Researcher: The target is GDP-mannose pyrophosphatase.

Target sequence: MSHAPEASGADAHLVETKLDSEAVFDGALLHVRRDTVRLPTGRTATREYVVHPGAVLIAPRLPDGRWIVERQFRYPVGRVFLEFPAGKRDPGESALDTGRRELAEEAGYVARAWTRLGVIHPVIGYSDEAIELWRADGLEHVGRRLDEDEHLDILAMSGAELLAALDRGEITDAKTVAALFFLERGGGVA

Starting minibinder sequence: MDEFEENMGKLPPADRAEARALYDRAKALPLGSPERKELFRQIHLVVLRAFDPELYRRIMERRG

Modelled complex:
């Protein structure tokens, strides 16, 4: 992800220019930068943000029409979420290869067919994170990671169950909500 | 039922034997240790080698 501004016709008056960039926190998970930028007005401002390697979400559909999902505790929010499988891209890894690897690692499946649903930027106010959304079909169970340190449950839910959970406000993970939307637009979750 | 066999029984025999050895070593290590995590990562690579060899090759090329 580049933070260098892109000038384009109708939007050139909105562009901010990087003047300086400093790493201000570099932890195991978060990589935070602070830039000095020049605003379109000529004034300077500070921009703080988290650099992210990108991630992929996989919506895996079983032969019986049910979807593979996960329940996982999310420490910063302090509760369990219902989510489609997802994981971070490794350096130099394509989004499709990330999806294939993460599906095998987390859920224990390989898939014969992959359909790109789209991309979202879940936190544009303070991160460059992009999540590519993919549907996976032709699933074959091949074995799952057996490490007890991975604290999540894998389950299968029908499209109707997922949409009902969404209607009840039980699905609030942004990438999972977005995936359900793209799936409905593309042929239905049910 | 053996937990390993429930999850790895579809591996070809040579791959399953390799994964079993890695699994037995990992189970002997403390939960959360970096060594245990790496062994489980190696098990996943064996699974990919068996069921998605093209992806396996690409991962191994990036790692050197």
């Amino acid at each position: 992800m580049s933070h260098a501004p892109e000038a384009s016709g109708a939007d050139a008056h909105l562009v901010e220019t990087k003047l300086d960039s400093e790493a201000v926190f570099d932890g195991a998970l978060l990589h935070v930068r602070r830039d000095t930028v020049r605003l379109p007005t000529g004034r300077t401002a500070t921009r703080e943000y988290v650099v992210h390697p990108g991630a992929v979400l996989i919506a895996p559909r079983l032969p019986d029409g049910r979807w593979i999902v996960e329940r996982q505790f999310r420490y910063p929010v302090g509760r369990v979420f219902l989510e489609f499988p997802a994981g971070k891209r490794d350096p130099g890894e394509s989004a499709l290869d990330t999806g294939r690897r993460e599906l095998a690692e987390e859920a224990g499946y390989v898939a014969r067919a992959w359909t790109r649903l789209g991309v979202i930027h879940p936190v544009i106010g303070y991160s460059d994170e992009a999540i590519e959304l993919w549907r996976a079909d032709g699933l074959e169970h091949v074995g799952r990671r057996l490490d007890e340190d991975e604290h999540l449950d894998i389950l299968a839910m029908s499209g109707a169950e997922l949409l009902a959970a969404l209607d009840r406000g039980e699905i609030t993970d942004a990438k999972t909500v977005a995936a359900l939307f793209f799936l409905e637009r593309g042929g239905g979750v049910a | 039922m053996d937990e390993f066999e429930e999850n790895m029984g579809k591996l070809p025999p040579a791959d399953r034997a390799e994964a079993r050895a890695l699994y037995d070593r990992a189970k002997a290590l403390p939960l959360g240790s970096p060594e245990r995590k790496e062994l489980f990562r190696q098990i996943h690579l064996v699974v990919l080698r068996a069921f998605d060899p093209e992806l396996y090759r690409r991962i191994m090329e990036r790692r050197g």

All structures and binding effects here are computed predictions, not measurements.

The first step is F40Y+H44R, in the binder's third helix. How does it compare with the starting design, our reference?

Modeller: The pair is predicted to be harmful. Y40 rests against the target's L146 and D147, as F40 does. R44 keeps the histidine's contact with target E105 and adds a salt bridge to E150, but it also comes near R145, where repulsion between positive charges may outweigh the gain.

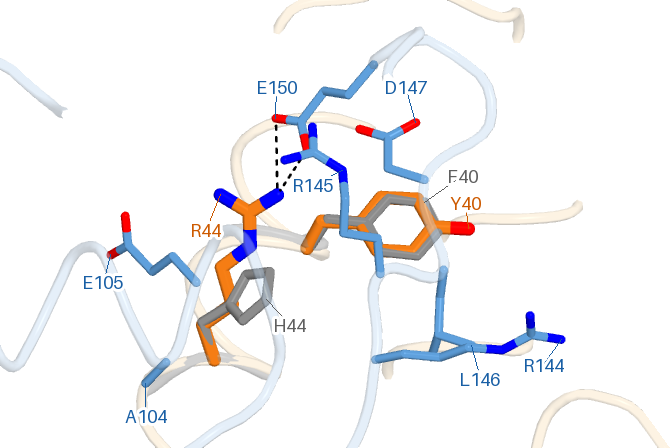
F40Y+H44R, with old side chains in gray, new ones in orange, and target residues including E105, R145, L146 and E150 in blue. Throughout, dashed lines are the polar contacts of just the one model drawn; some don't hold up in repeat predictions, and the text doesn't count them.

Researcher: Back on the starting design, what about H44Q+F51G?

Modeller: The modelled interaction gets much weaker. In the reference, H44 lies against target E105 and F51 against target V142; the variant has no reliable placement. Glycine removes a hydrophobic ring and tends to loosen helices, though glutamine may share the blame.

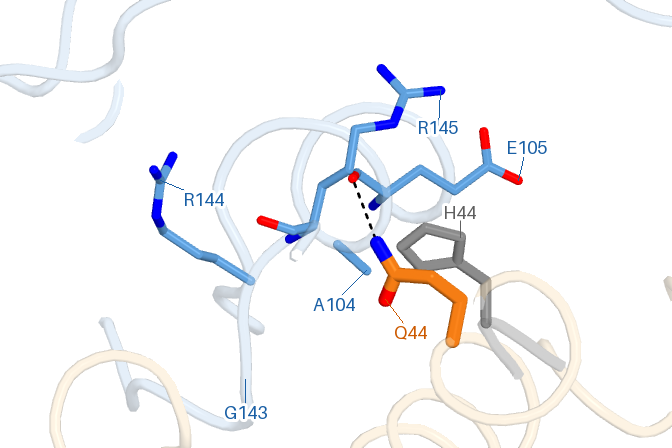
H44Q beside target A104, E105, R144 and R145.

Researcher: And F51K+R58D, in the third and fourth helices?

Modeller: That is computed to be strongly unfavorable, with no dependable bound structure. Lysine puts a charge where F51 meets the nonpolar target V142. Aspartate replaces an arginine that forms a salt bridge with target D97, plausibly turning attraction into repulsion.

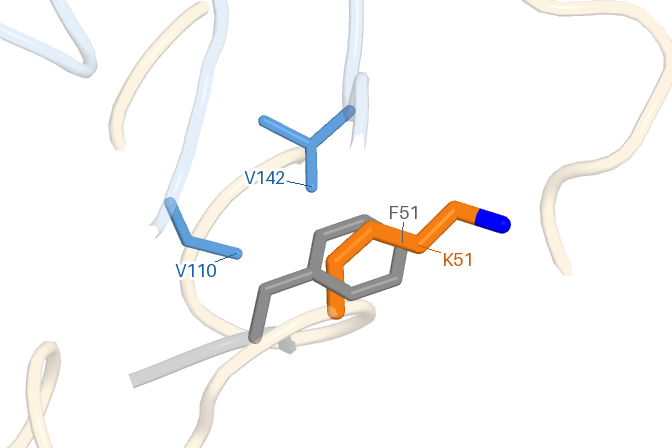
F51K with target V110 and V142.

Researcher: What does I59D+R62K do in the fourth helix?

Modeller: It makes the design far less likely to bind, by the model. I59 originally touches target R101, while R62 lies along G92 and pairs with E93. Lysine keeps the charge with less reach, and aspartate gives up nonpolar surface, but the new contacts are too uncertain to show which matters.

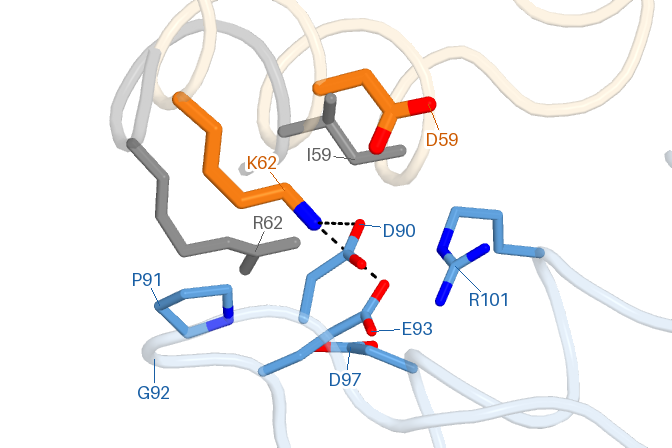
I59D+R62K near target G92, E93, D97 and R101.

Researcher: How does V47L+F51Y fare in the third helix?

Modeller: It is computed to be unfavorable. Y51 still covers target V142, but L47 only grazes V142 and G143, whereas V47 sits against V142. Elsewhere, binder E3 leaves target L146, and binder K10 loses its hydrogen bond to the H141 backbone. The larger side chains may be nudging the binder out of position.

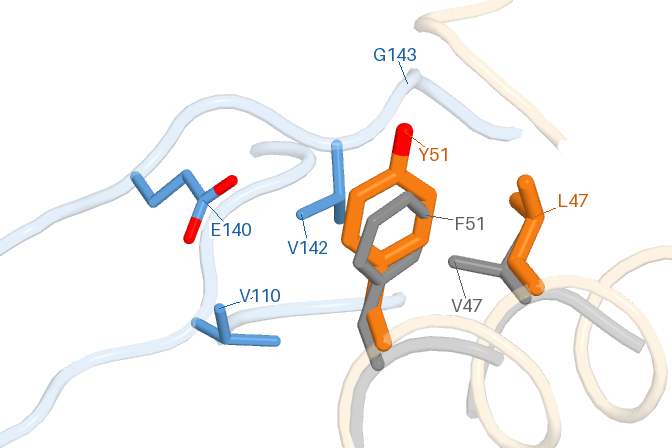
V47L+F51Y with target V110, E140, V142 and G143.

Researcher: Next is L55I+R62A, in the fourth helix.

Modeller: This step is predicted to be very harmful, and the model cannot settle on a complex. L55 normally nestles against target D97, R100 and R101, a fit that isoleucine's branching near the backbone could disturb. Alanine also cannot replace the salt bridge from R62 to target E93.

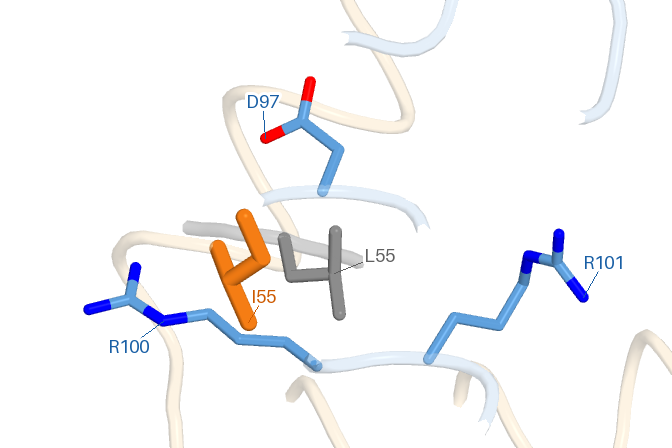
L55I among target D97, R100 and R101.

Researcher: What happens with R36N+V47I, in the third helix?

Modeller: Binding becomes much less likely, by the model. Neutral asparagine cannot reproduce the salt bridge between R36 and target D147, and isoleucine adds bulk where V47 meets target V142. Either could be costly, but there is no trustworthy arrangement to inspect.

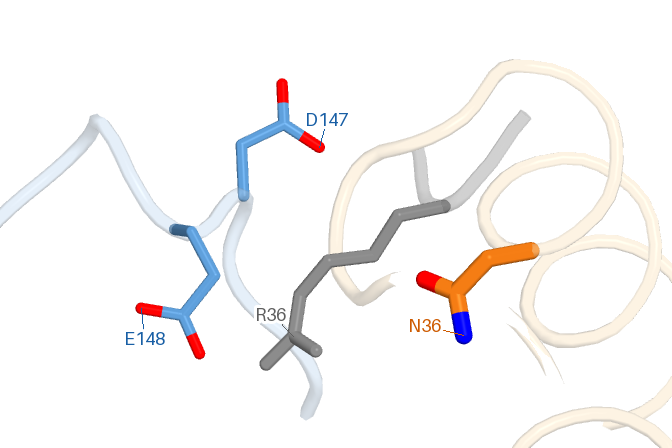
R36N with target D147 and E148.

Researcher: And H44R+R62I?

Modeller: The modelled interaction weakens sharply, leaving the binder's position unresolved. A long arginine replaces the histidine against target E105, while isoleucine removes the charge that pairs with target E93. Their effects cannot be separated here.

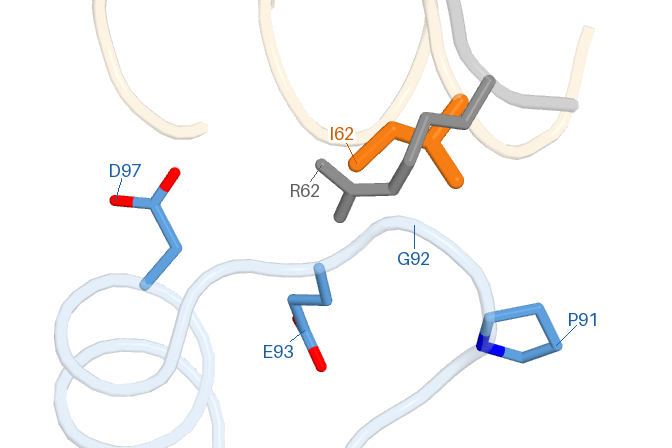
R62I beside target P91, G92, E93 and D97.

Researcher: How about H44N+F51L?

Modeller: Together they are computed to be highly unfavorable. Both mutations trade a ring for a smaller side chain, at target E105 and V142 respectively, and no convincing complex emerges. Leucine is still hydrophobic, so keeping that character at position 51 is not enough in this pairing.

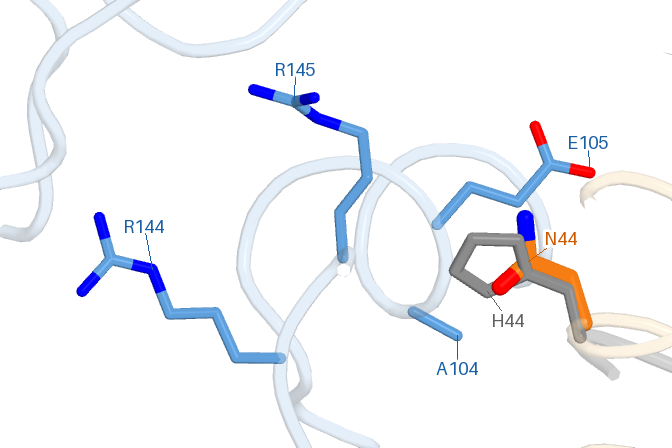
H44N near target A104, E105, R144 and R145.

Researcher: What if H44R comes with a mutation in the loop after the first helix, as K10G+H44R?

Modeller: The predicted harm is large, and the binder has no clear place on the target. Besides changing the residue against target E105, this removes the lysine that hydrogen-bonds to the target's H141 backbone. Glycine may also make the loop too flexible.

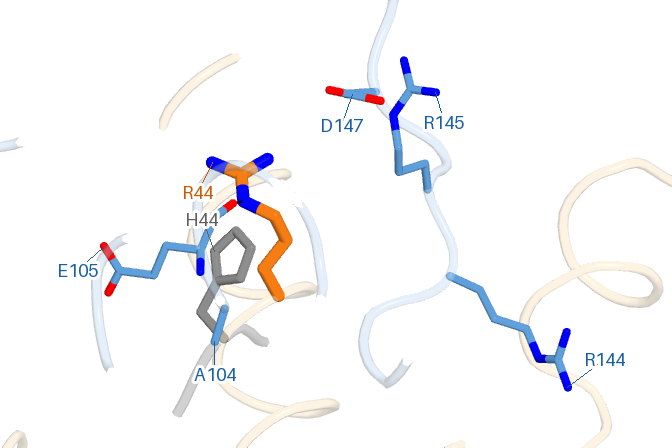
H44R with target E105, R144, R145 and D147.

Researcher: What comes of H44Y+R62N?

Modeller: The design is less likely to bind, by the model, though the drop is smaller than in the previous step. Tyrosine brings a larger ring to the spot facing target E105, and asparagine gives up the charge pairing with target E93. The new geometry is uncertain, so contacts do not explain the milder loss.

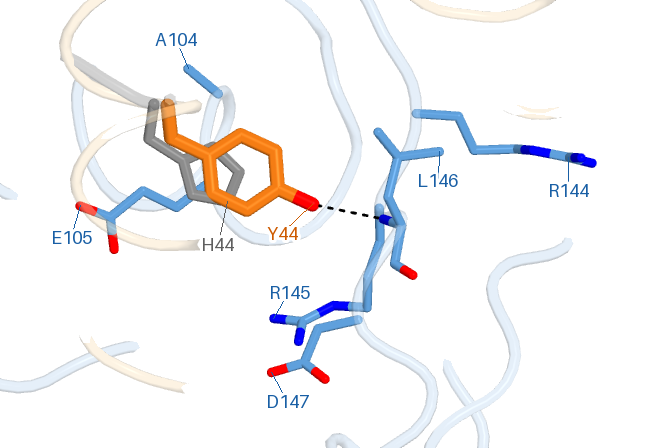
H44Y beside target E105, R145, L146 and D147.

Researcher: And H44T+I59E?

Modeller: The modelled interaction gets much stronger, and this becomes the reference. T44 stays against target E105 and adds a hydrogen bond to it. Position 59 moves from target R101 to E93, placing glutamate near the like charges of D90, E93 and D97, which hardly explains a gain.

The wider interface shifts too. Binder R41 gains a salt bridge with target D90, M8 meets target R145, and K10 adds a hydrogen bond to target H141, while binder E3, N7 and Y23 leave target L146. The compact threonine may allow a better overall fit, but neither mutation can be credited alone.

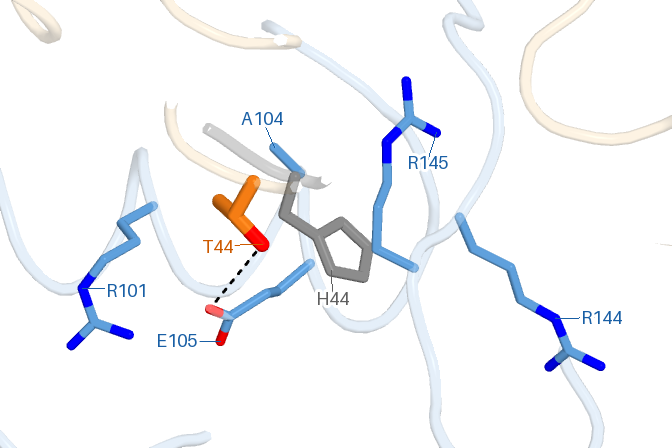
H44T with target R101, A104, E105 and R145.

Researcher: With those carried forward, what does V47A+L55M do?

Modeller: It is predicted to be very harmful. M55 keeps leucine's contacts with target D97, R100 and R101, but A47 scarcely reaches V142, and binder K10 loses its added bond to H141. New contacts from binder R41 to E105, and from F51 to target V110 and E140, do not compensate. Looser packing at V142 is a plausible cause.

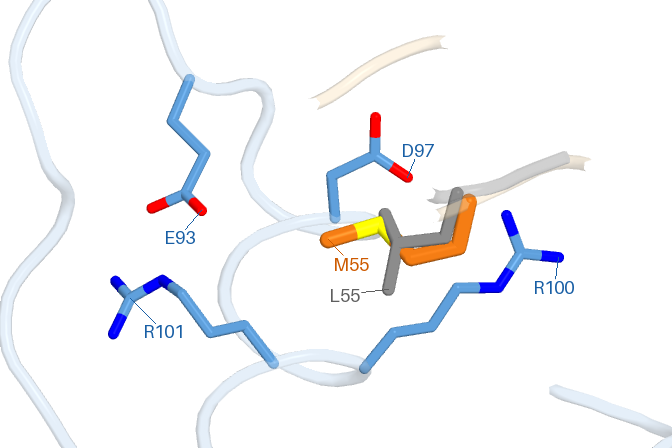
L55M among target E93, D97, R100 and R101.

Researcher: What about N7D+G32S, in the first helix and the loop before the third?

Modeller: This pair is predicted to be helpful, and both mutations join the reference. N7 only brushes the target stretch from G143 to R145, whereas D7 lies against R145 and forms a salt bridge with it. G32 has little contact with target D149, but S32 hydrogen-bonds to it. Binder Y23 also gains a hydrogen bond to R145. Both sites turn marginal contacts into polar pairings, so either may contribute.

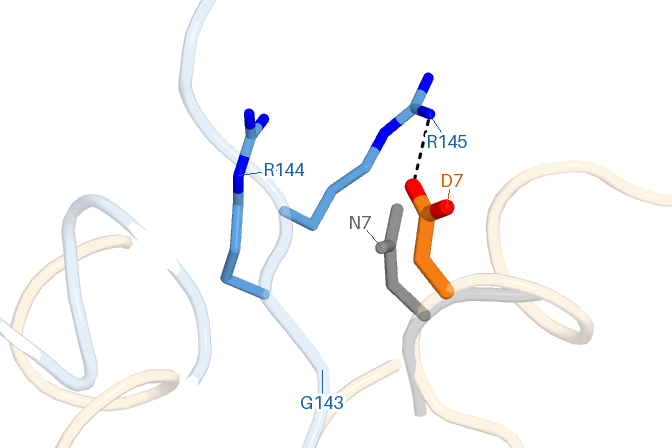
N7D beside target G143, R144 and R145.

Researcher: From that reference, how does M8Y+L31K fare, in the same helix and loop?

Modeller: It is computed to be strongly unfavorable. K31 keeps leucine's contact with target D149 and adds a salt bridge to E148. However, Y8 lies on target G143 and R144, where M8 covers R144 and R145, and binder K10 loses a hydrogen bond to H141. Binder F51 gains contact with target V110, while R62 pairs with target E93 but approaches the positive R101. The rearrangement seems to cost more than the new salt bridges return.

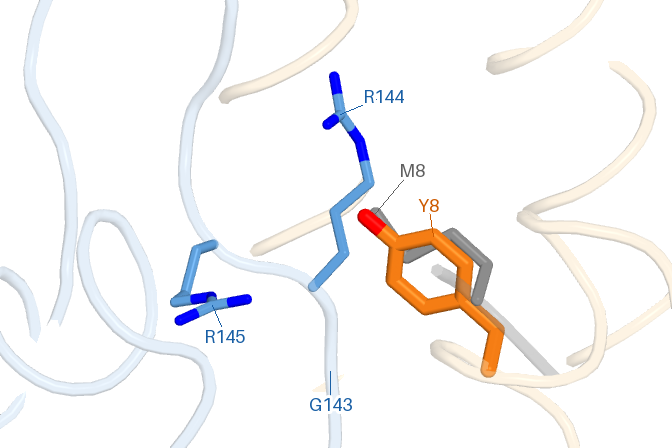
M8Y with target G143, R144 and R145.

Researcher: And D7N+T44R, on the same reference?

Modeller: The model makes that design far less likely to bind and finds no reliable way to seat it. Asparagine removes the charge that pairs D7 with target R145. Arginine replaces the small threonine against target E105, and may again bring positive charge near R145.

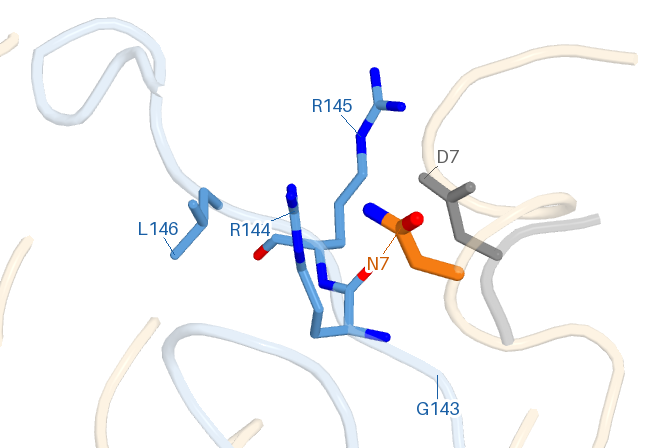
D7N laid onto the earlier design's pose, near target G143, R144, R145 and L146.

Researcher: Which design is best overall?

Modeller: The one carrying N7D+G32S+H44T+I59E. By the model, it is far more likely to bind than the start, and its interface is predicted with confidence.

Final sequence: MDEFEEDMGKLPPADRAEARALYDRAKALPLSSPERKELFRQITLVVLRAFDPELYRREMERRG

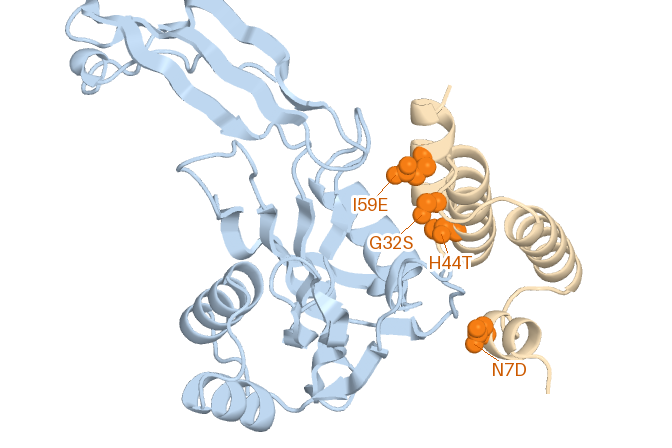
The whole final complex, with the target in pale blue, the binder in pale orange, and side chains that differ from the start as orange spheres.

Researcher: What does this target want from a binder?

Modeller: The predictions favor well-fitted hydrophobic patches among complementary charges. Binder V47 and F51 cover target V142, F40 rests on target L146 and D147, and L55 lies against target D97, R100 and R101. The target's R145 is met by the binder's acidic E3 and D7, flexible M8 and hydrogen-bonding Y23.

The target's acidic groups suit arginines: binder R36 at D147 and E148, R41 at D90 and E105, R58 at D97, and R62 at D90. Binder D52 answers target R100, and K10 hydrogen-bonds to target H141. Small hydroxyl side chains are favored at binder positions 32 and 44, facing D149 and E105. E59 comes along with T44, but its own value is unclear.

Because the mutations all come in pairs, the cautions are inferences. The predictions favor avoiding long or bulky side chains and amides at binder position 44, keeping valine's size at 47 and phenylalanine at 51, and leaving M8, K10, L55 and the salt-bridging arginines in place.